# Nanobody substitutions at a loop and helix surface of ClpS

The nanobody covered a patch of bacterial ClpS, the adapter protein of the ATP-dependent Clp protease, where an acidic loop ran into a helix and a second helix lay alongside. All structures and effects below came from computational prediction, and real binding may differ.

Target sequence: MKPIIQATNENDDSDEDGSQGGLGTITRDKQELKEPKMYKVLLLNDDYTTMDFVVAVLESIFQKSPSDATRIMLEVHQKGSGLCGVYPKEIAEAKVTAVEFRAQEEDFPLKCIMEEV

Starting nanobody sequence: QVQLVESGGGLVQAGDSLTLSCAASGRITSNYNIGWFRQHPGKEREFVASISLRYGATYYADSVKGRFTISRDDVKNMVYLQMNSLKPEDTAVYYCAAGRGFLRARPEELYKYWGQGTQVTVSS

Predicted starting complex, target first:
Amino acid sequence: MKPIIQATNENDDSDEDGSQGGLGTITRDKQELKEPKMYKVLLLNDDYTTMDFVVAVLESIFQKSPSDATRIMLEVHQKGSGLCGVYPKEIAEAKVTAVEFRAQEEDFPLKCIMEEV
Amino acid sequence: QVQLVESGGGLVQAGDSLTLSCAASGRITSNYNIGWFRQHPGKEREFVASISLRYGATYYADSVKGRFTISRDDVKNMVYLQMNSLKPEDTAVYYCAAGRGFLRARPEELYKYWGQGTQVTVSS
Repeated sequence: MKPIIQATNENDDSDEDGSQGGLGTITRDKQELKEPKMYKVLLLNDDYTTMDFVVAVLESIFQKSPSDATRIMLEVHQKGSGLCGVYPKEIAEAKVTAVEFRAQEEDFPLKCIMEEV
Repeated sequence: QVQLVESGGGLVQAGDSLTLSCAASGRITSNYNIGWFRQHPGKEREFVASISLRYGATYYADSVKGRFTISRDDVKNMVYLQMNSLKPEDTAVYYCAAGRGFLRARPEELYKYWGQGTQVTVSS
């Protein structure tokens, strides 16, 4: 069945002509232009926010599992800050705003910041 | 509604070890931190160590880190402070305290309930 593959190869040559570089070029250019800047979102340690509240924020706003939320909360406690996630700018801003709103509701001084990766 | 009783204080020599115990009774909930504070003569109380009852997280003052260990026994409802390599500077009244499980838990104003204290004296 070996020579039949060579006939398929002729079709591959013809198929290659059918695949205009315009679509491939457009896809390539759009992919390069569509790679958004990414931002780390961090919670910062303080004296008056409860551990339970930090866990609740990580679960509800950042969609962390209970075990991951606890691990990140302990990182905030032990290291001064904890990474909540990495997002495109607009999503990172929404996460920061949501944390600020939740903290204000409870009168906690919890700070949430974003940094470009 | 929360009662804390310290025990295990005494007179020891520099380099000795001592274990303090804190017996907690009443409505202790898992969202509490238990802390140890100490007060040197004529000075304000200072933070020594804390443990979160829910998360088991521990925190130590720099002056005791590596020498002191806080731990708990949930069955006996006890918190312990193991004090190793004691120095004369560790001489103080040691207090057990309980308060809400705050993220950092150093400031004494975060602790609502206090024991009466136990004296630790470390001689040269």

Numbering runs sequentially along each chain, not by an antibody scheme. CDR3 followed the target's loop from Asn45 to Thr50, with the binder's Leu103 reaching both helices. In CDR2, Tyr55 lay across the helices and Arg54 formed a salt bridge with target Asp52. Each mutant was made from, and compared with, the template, meaning the best design so far. All substitutions were in the binder.

## Arg54→Gly + Leu103→Gly + Leu110→Ile

This mutant was expected to hurt binding. Gly54 lost the salt bridge to target Asp52. Leu103 had packed against target Asn45, Thr49, Met51, Val54, Met73, Val76 and His77, whereas glycine made only a backbone hydrogen bond to Asp46. Ile110 still touched target Tyr48, so the two deleted side chains were the likelier cause.

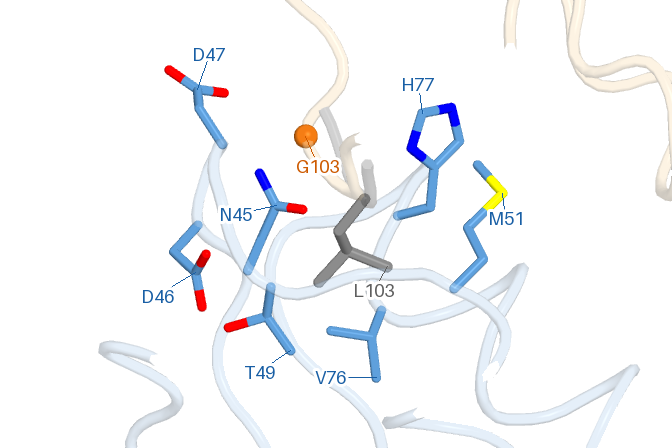
Leu103→Gly near target Thr49, Met51, Val76 and His77, with the old side chain gray, the new residue orange and the target blue. The close-ups each come from a single predicted structure, whose polar contacts are dashed; only those that persist from model to model count as bonds in the text.

## Ala57→Arg + Leu103→Tyr

These substitutions were expected to hurt greatly. No reliable complex was predicted, so the new contacts were unknown. Ala57 and Leu103 had both rested against target His77, and the larger replacements may not have fitted.

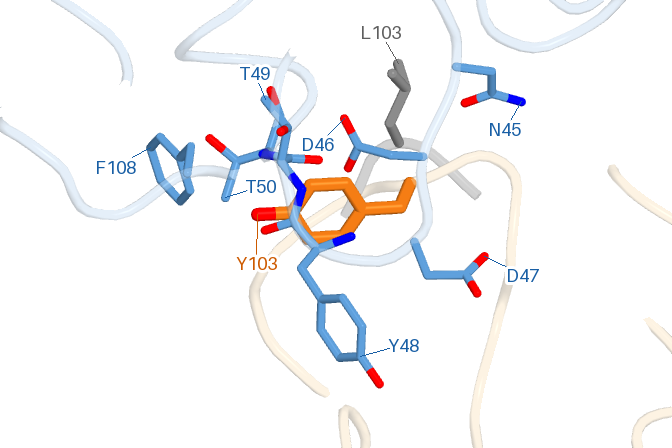
Leu103→Tyr, overlaid on the template's pose, near target Asn45, Thr49 and Phe108.

## Tyr55→Val + Gly101→Leu + Pro107→Asn

A large penalty was expected from this set. The binder's placement became uncertain. Tyr55 had covered target Met51, Val55, Thr70 and Met73 and hydrogen-bonded to Asp52, which a short valine could hardly reproduce. Leucine may also have crowded the backbone hydrogen bond between Gly101 and target Met51, while Pro107 had lain against target Asp47.

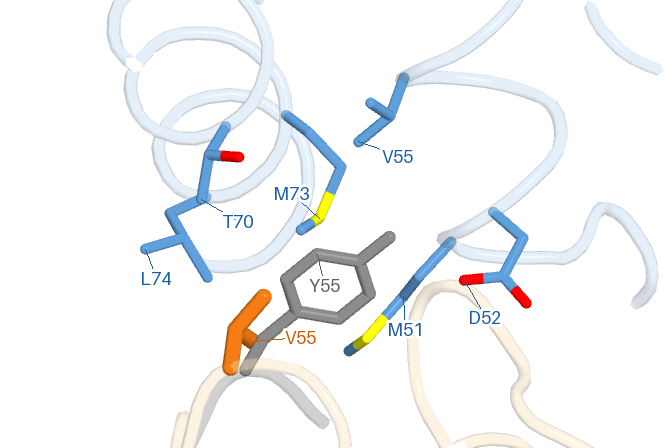
Tyr55→Val, overlaid on the template's pose, near target Met51, Asp52, Val55 and Met73.

## Tyr55→Leu + Phe102→Ile + Leu103→Trp

This combination was expected to hurt severely. It yielded no dependable model of the complex. It removed the ring and hydroxyl of Tyr55, and the Phe102 ring that had lain along target Tyr48, Thr49 and Thr50. Tryptophan may also have been too bulky for the leucine's site.

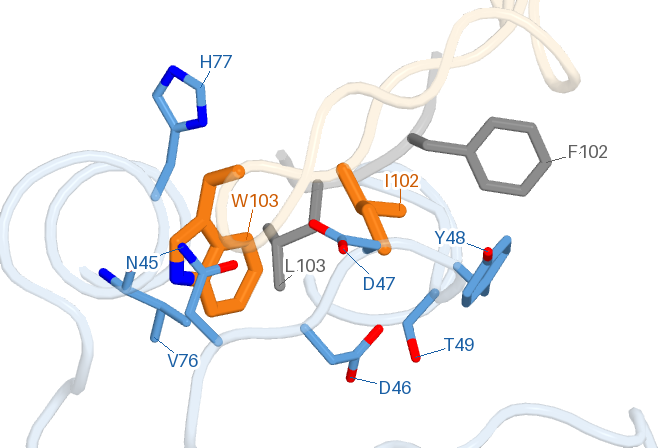
Leu103→Trp and Phe102→Ile, overlaid on the template's pose, near target Tyr48, Thr49 and His77.

## Phe102→Tyr + Pro107→Ile

This pair was expected to help, and it became the template. Tyr102 kept the ring's packing on target Tyr48, Thr49 and Thr50, and Ile107 took over proline's contact with Asp47. The binder's Arg100 newly reached target Thr50. With contacts so similar, the source of the gain was unclear.

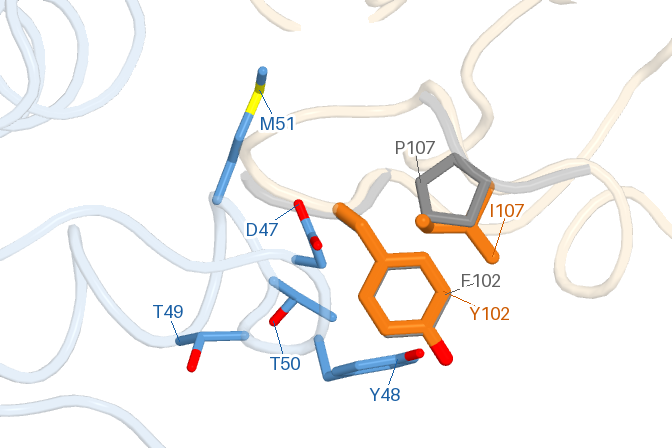
Phe102→Tyr and Pro107→Ile beside target Asp47, Tyr48, Thr49 and Thr50.

## Gly101→Tyr + Leu103→Ser

The mutant was expected to hurt binding badly. Its binding position could not be predicted with confidence. Small, polar serine probably could not replace leucine against target Met51, Val54, Met73 and Val76, and tyrosine added bulk where the binder's backbone approached Met51.

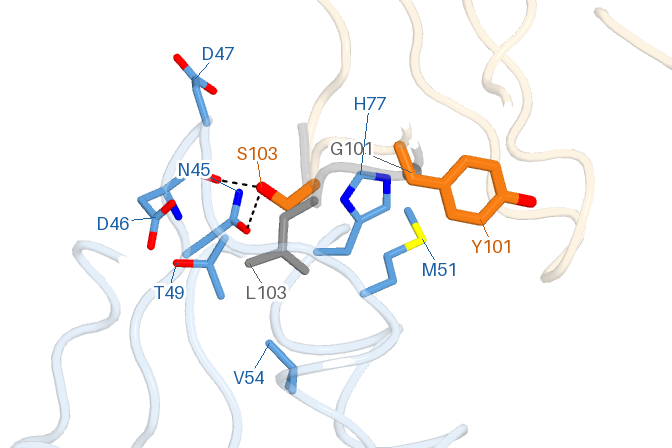
Leu103→Ser and Gly101→Tyr near target Thr49, Met51, Val54 and His77.

## Ser52→Leu + Tyr55→Lys

Here, too, the substitutions were expected to hurt greatly. No trustworthy pose emerged. Both original residues had touched target Met51. Leucine needed more room than serine, and lysine offered a flexible, charged chain to a largely nonpolar patch previously covered by a ring.

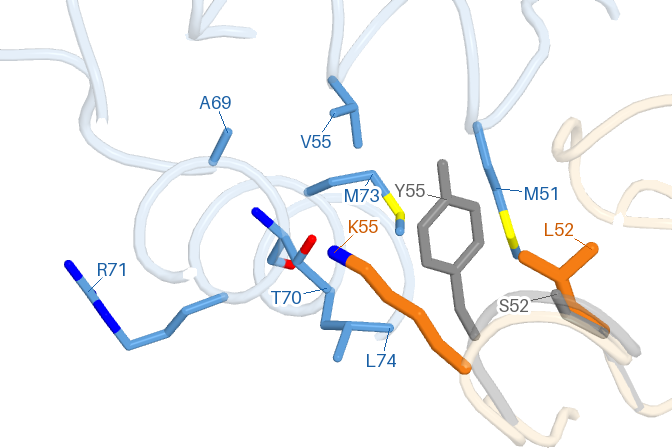
Tyr55→Lys and Ser52→Leu, overlaid on the template's pose, near target Met51, Val55, Thr70 and Met73.

## Arg104→Glu + Ile107→Val

This pair was expected to make little difference, and the template was retained. Arg104 had lain along target Asn45, Asp46 and Asp47, forming a salt bridge with the last. Glu104 instead put a like charge near Asp47, and Val107 lost steady contact. The contacts did not explain this tolerance, which suggested that the salt bridge was dispensable.

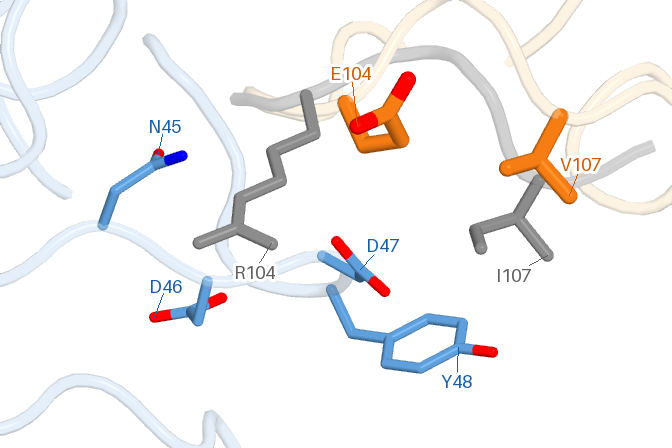
Arg104→Glu and Ile107→Val near target Asn45, Asp46, Asp47 and Tyr48.

## Ser52→Pro + Tyr55→Trp + Leu103→Ile

Together these were expected to hurt substantially. The predicted complex was unreliable. Proline could have distorted CDR2 beside target Met51, tryptophan lacked tyrosine's hydroxyl, and isoleucine branched closer to the backbone than leucine. Their effects could not be separated.

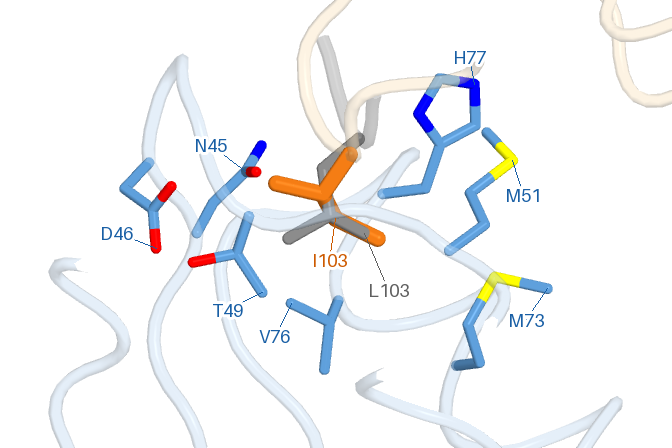
Leu103→Ile near target Thr49, Met51, Met73 and Val76.

## Arg54→Leu + Tyr102→Ile + Leu103→Ile

This mutant was expected to hurt by a wide margin. Again the binder had no well-defined placement. Leucine could not form a salt bridge with target Asp52, and position 102 lost its ring beside Tyr48. Adjacent isoleucines may also have strained the stretch of CDR3 that hydrogen-bonded to target Thr49.

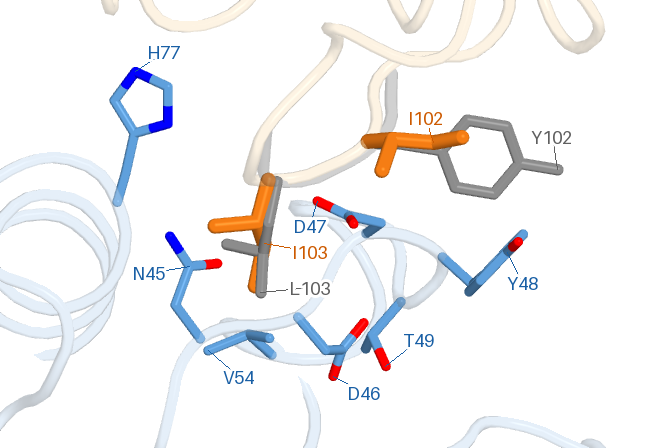
Leu103→Ile and Tyr102→Ile near target Tyr48, Thr49, Val54 and His77.

## Tyr55→Arg + Tyr102→His

Replacing both tyrosines was expected to hurt heavily. The resulting pose was too uncertain to interpret. Arginine brought charge to the patch around target Met51 and Met73, and histidine offered a smaller, more polar ring to Tyr48 and Thr50. Either could have cost packing.

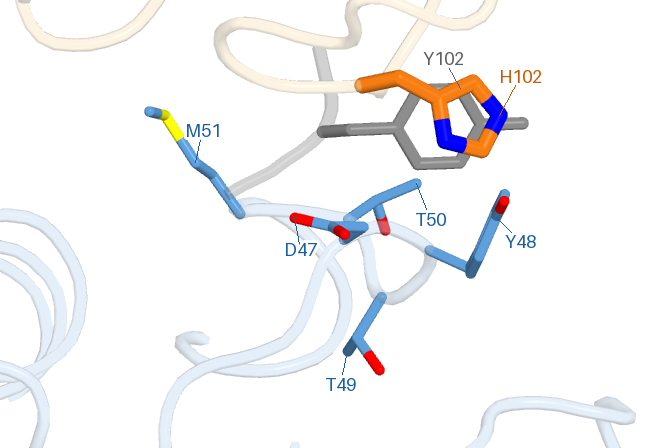
Tyr102→His, overlaid on the template's pose, near target Tyr48, Thr49 and Thr50.

## Tyr59→Leu + Gly101→Ser + Arg104→Gly

These substitutions were expected to help greatly, and all three entered the template. Tyr59 had packed on target His77, while Leu59 only grazed His77 and Gln78. Ser101 kept the backbone hydrogen bond to target Met51, and Gly104 exchanged arginine's contacts for a backbone hydrogen bond to Asp47. Leu103 shifted toward target Asp46, away from Asn45 and Met51. A better-seated CDR3 was plausible, although the contacts alone did not account for so large a gain.

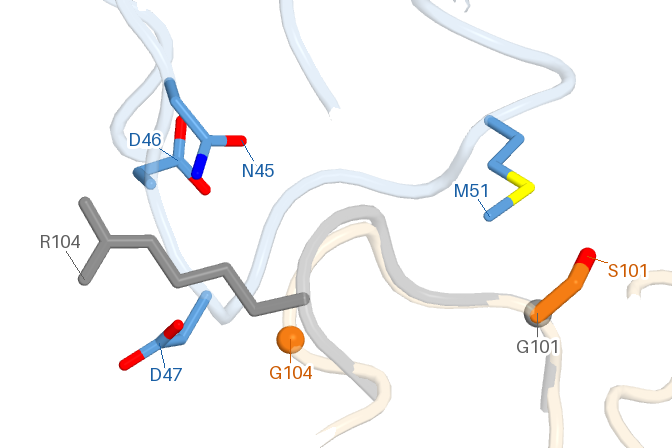
Arg104→Gly and Gly101→Ser near target Asp46, Asp47 and Met51.

## Ser101→Gly + Gly104→Arg

Reverting these two positions was expected to hurt markedly. Arg104 regained its salt bridge with target Asp47 at the expense of the backbone bond, Gly101 still bonded to Met51, and Leu103 returned to Asn45, Met51 and Val54. Because Leu59 remained, it was evidently insufficient for the earlier gain, which pointed to Ser101, Gly104 or both.

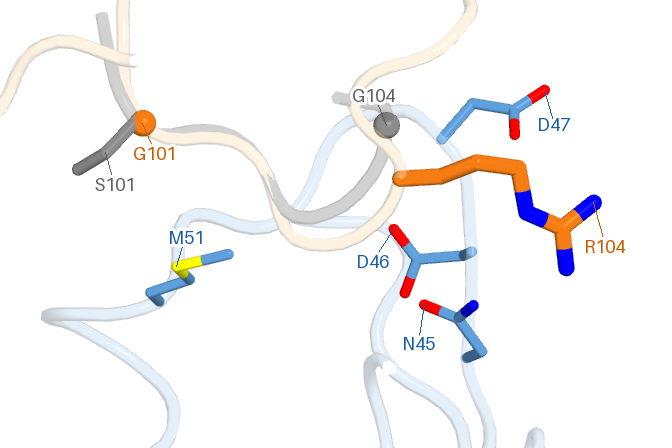
Gly104→Arg and Ser101→Gly near target Asn45, Asp47 and Met51.

## Tyr102→Phe + Leu103→Met

This mutant was expected neither to help nor to hurt appreciably, and it was not carried forward. Phe102 kept the packing on target Tyr48 and Thr50, suggesting that the hydroxyl mattered little here. Met103 preserved the backbone hydrogen bonds to target Thr49 and His77 and reached Met51, Val54, Met73 and Val76. Its flexible, nonpolar chain apparently suited the leucine's site.

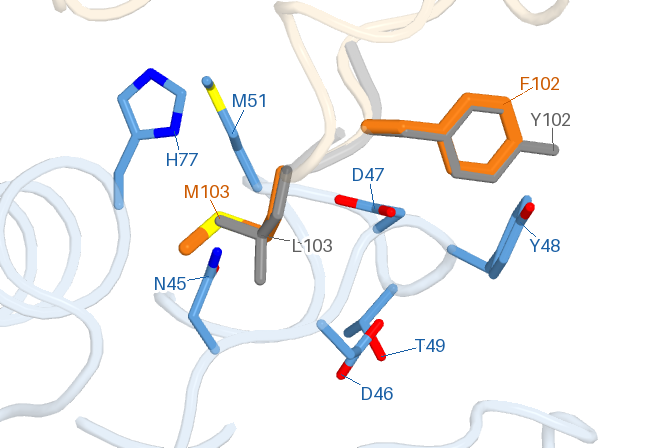
Leu103→Met and Tyr102→Phe near target Tyr48, Thr49, Met51 and His77.

## Tyr32→Phe + Ser101→Gly + Gly104→Arg

The combination was expected to hurt considerably. Position 32, in CDR1, made no lasting target contact with either ring. Arg104 again formed a salt bridge with target Asp47, and Leu103 shifted as in the previous reversion. The shared pair of substitutions was therefore the probable cause.

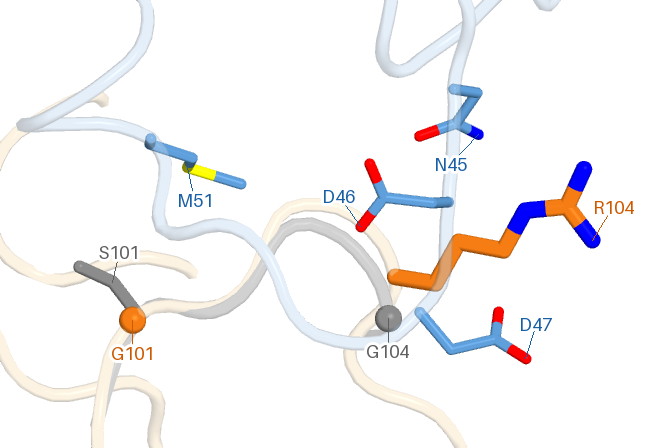
Gly104→Arg and Ser101→Gly beside target Asp46, Asp47 and Met51.

## Asn33→Ala + Gly104→Arg

This pair was expected to help, and it was adopted. Ala33 gave up asparagine's faint contact with target Met51, while Arg104 packed along Asn45, Asp46 and Asp47 in place of glycine's backbone bond. The binder's Ala57 gained packing on target Met51 and His77, and Thr58 moved its backbone hydrogen bond from Gln78 to His77. The smaller Ala33 may have let CDR2 settle closer. Since arginine was compatible with a gain here, the reversions had more likely suffered from losing Ser101, though no mutant isolated it.

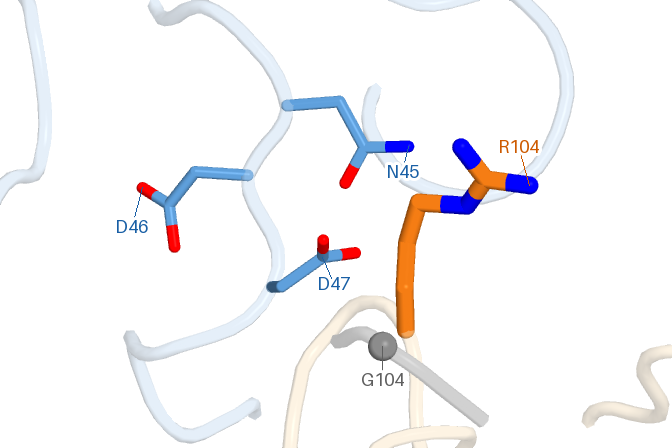
Gly104→Arg beside target Asn45, Asp46 and Asp47.

## The best design and what ClpS favored

The best design carried Asn33→Ala + Tyr59→Leu + Gly101→Ser + Phe102→Tyr + Pro107→Ile. It was predicted to bind far better than the starting nanobody, with a confidently modelled interface.

Final sequence: QVQLVESGGGLVQAGDSLTLSCAASGRITSNYAIGWFRQHPGKEREFVASISLRYGATLYADSVKGRFTISRDDVKNMVYLQMNSLKPEDTAVYYCAAGRSYLRARIEELYKYWGQGTQVTVSS

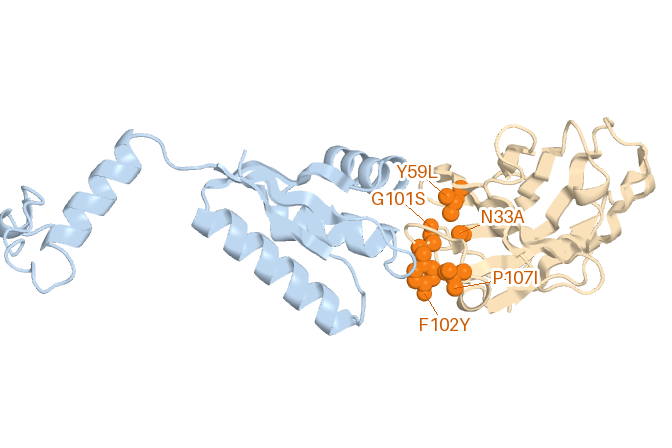
The final complex, with ClpS pale blue, the nanobody pale orange and side chains differing from the start as orange spheres.

The predictions favored leucine or methionine at binder position 103, facing target Val54, Met73 and Val76, with backbone hydrogen bonds to Thr49 and His77. They favored keeping Tyr55 over the helices, Arg54 paired with target Asp52, and tyrosine or phenylalanine at 102 against target Tyr48 and Thr50. Near target Met51, the best design had small residues: Ala33, Ser52, Ala57 and Ser101. Position 104 was more permissive, accepting arginine, glycine or glutamate beside the acidic loop, depending on the accompanying substitutions.

The predictions argued against replacing Tyr55, putting bulk at 101, or using tiny, aromatic or β-branched residues at 103. Because every mutant combined substitutions, these preferences remained inferences about individual positions.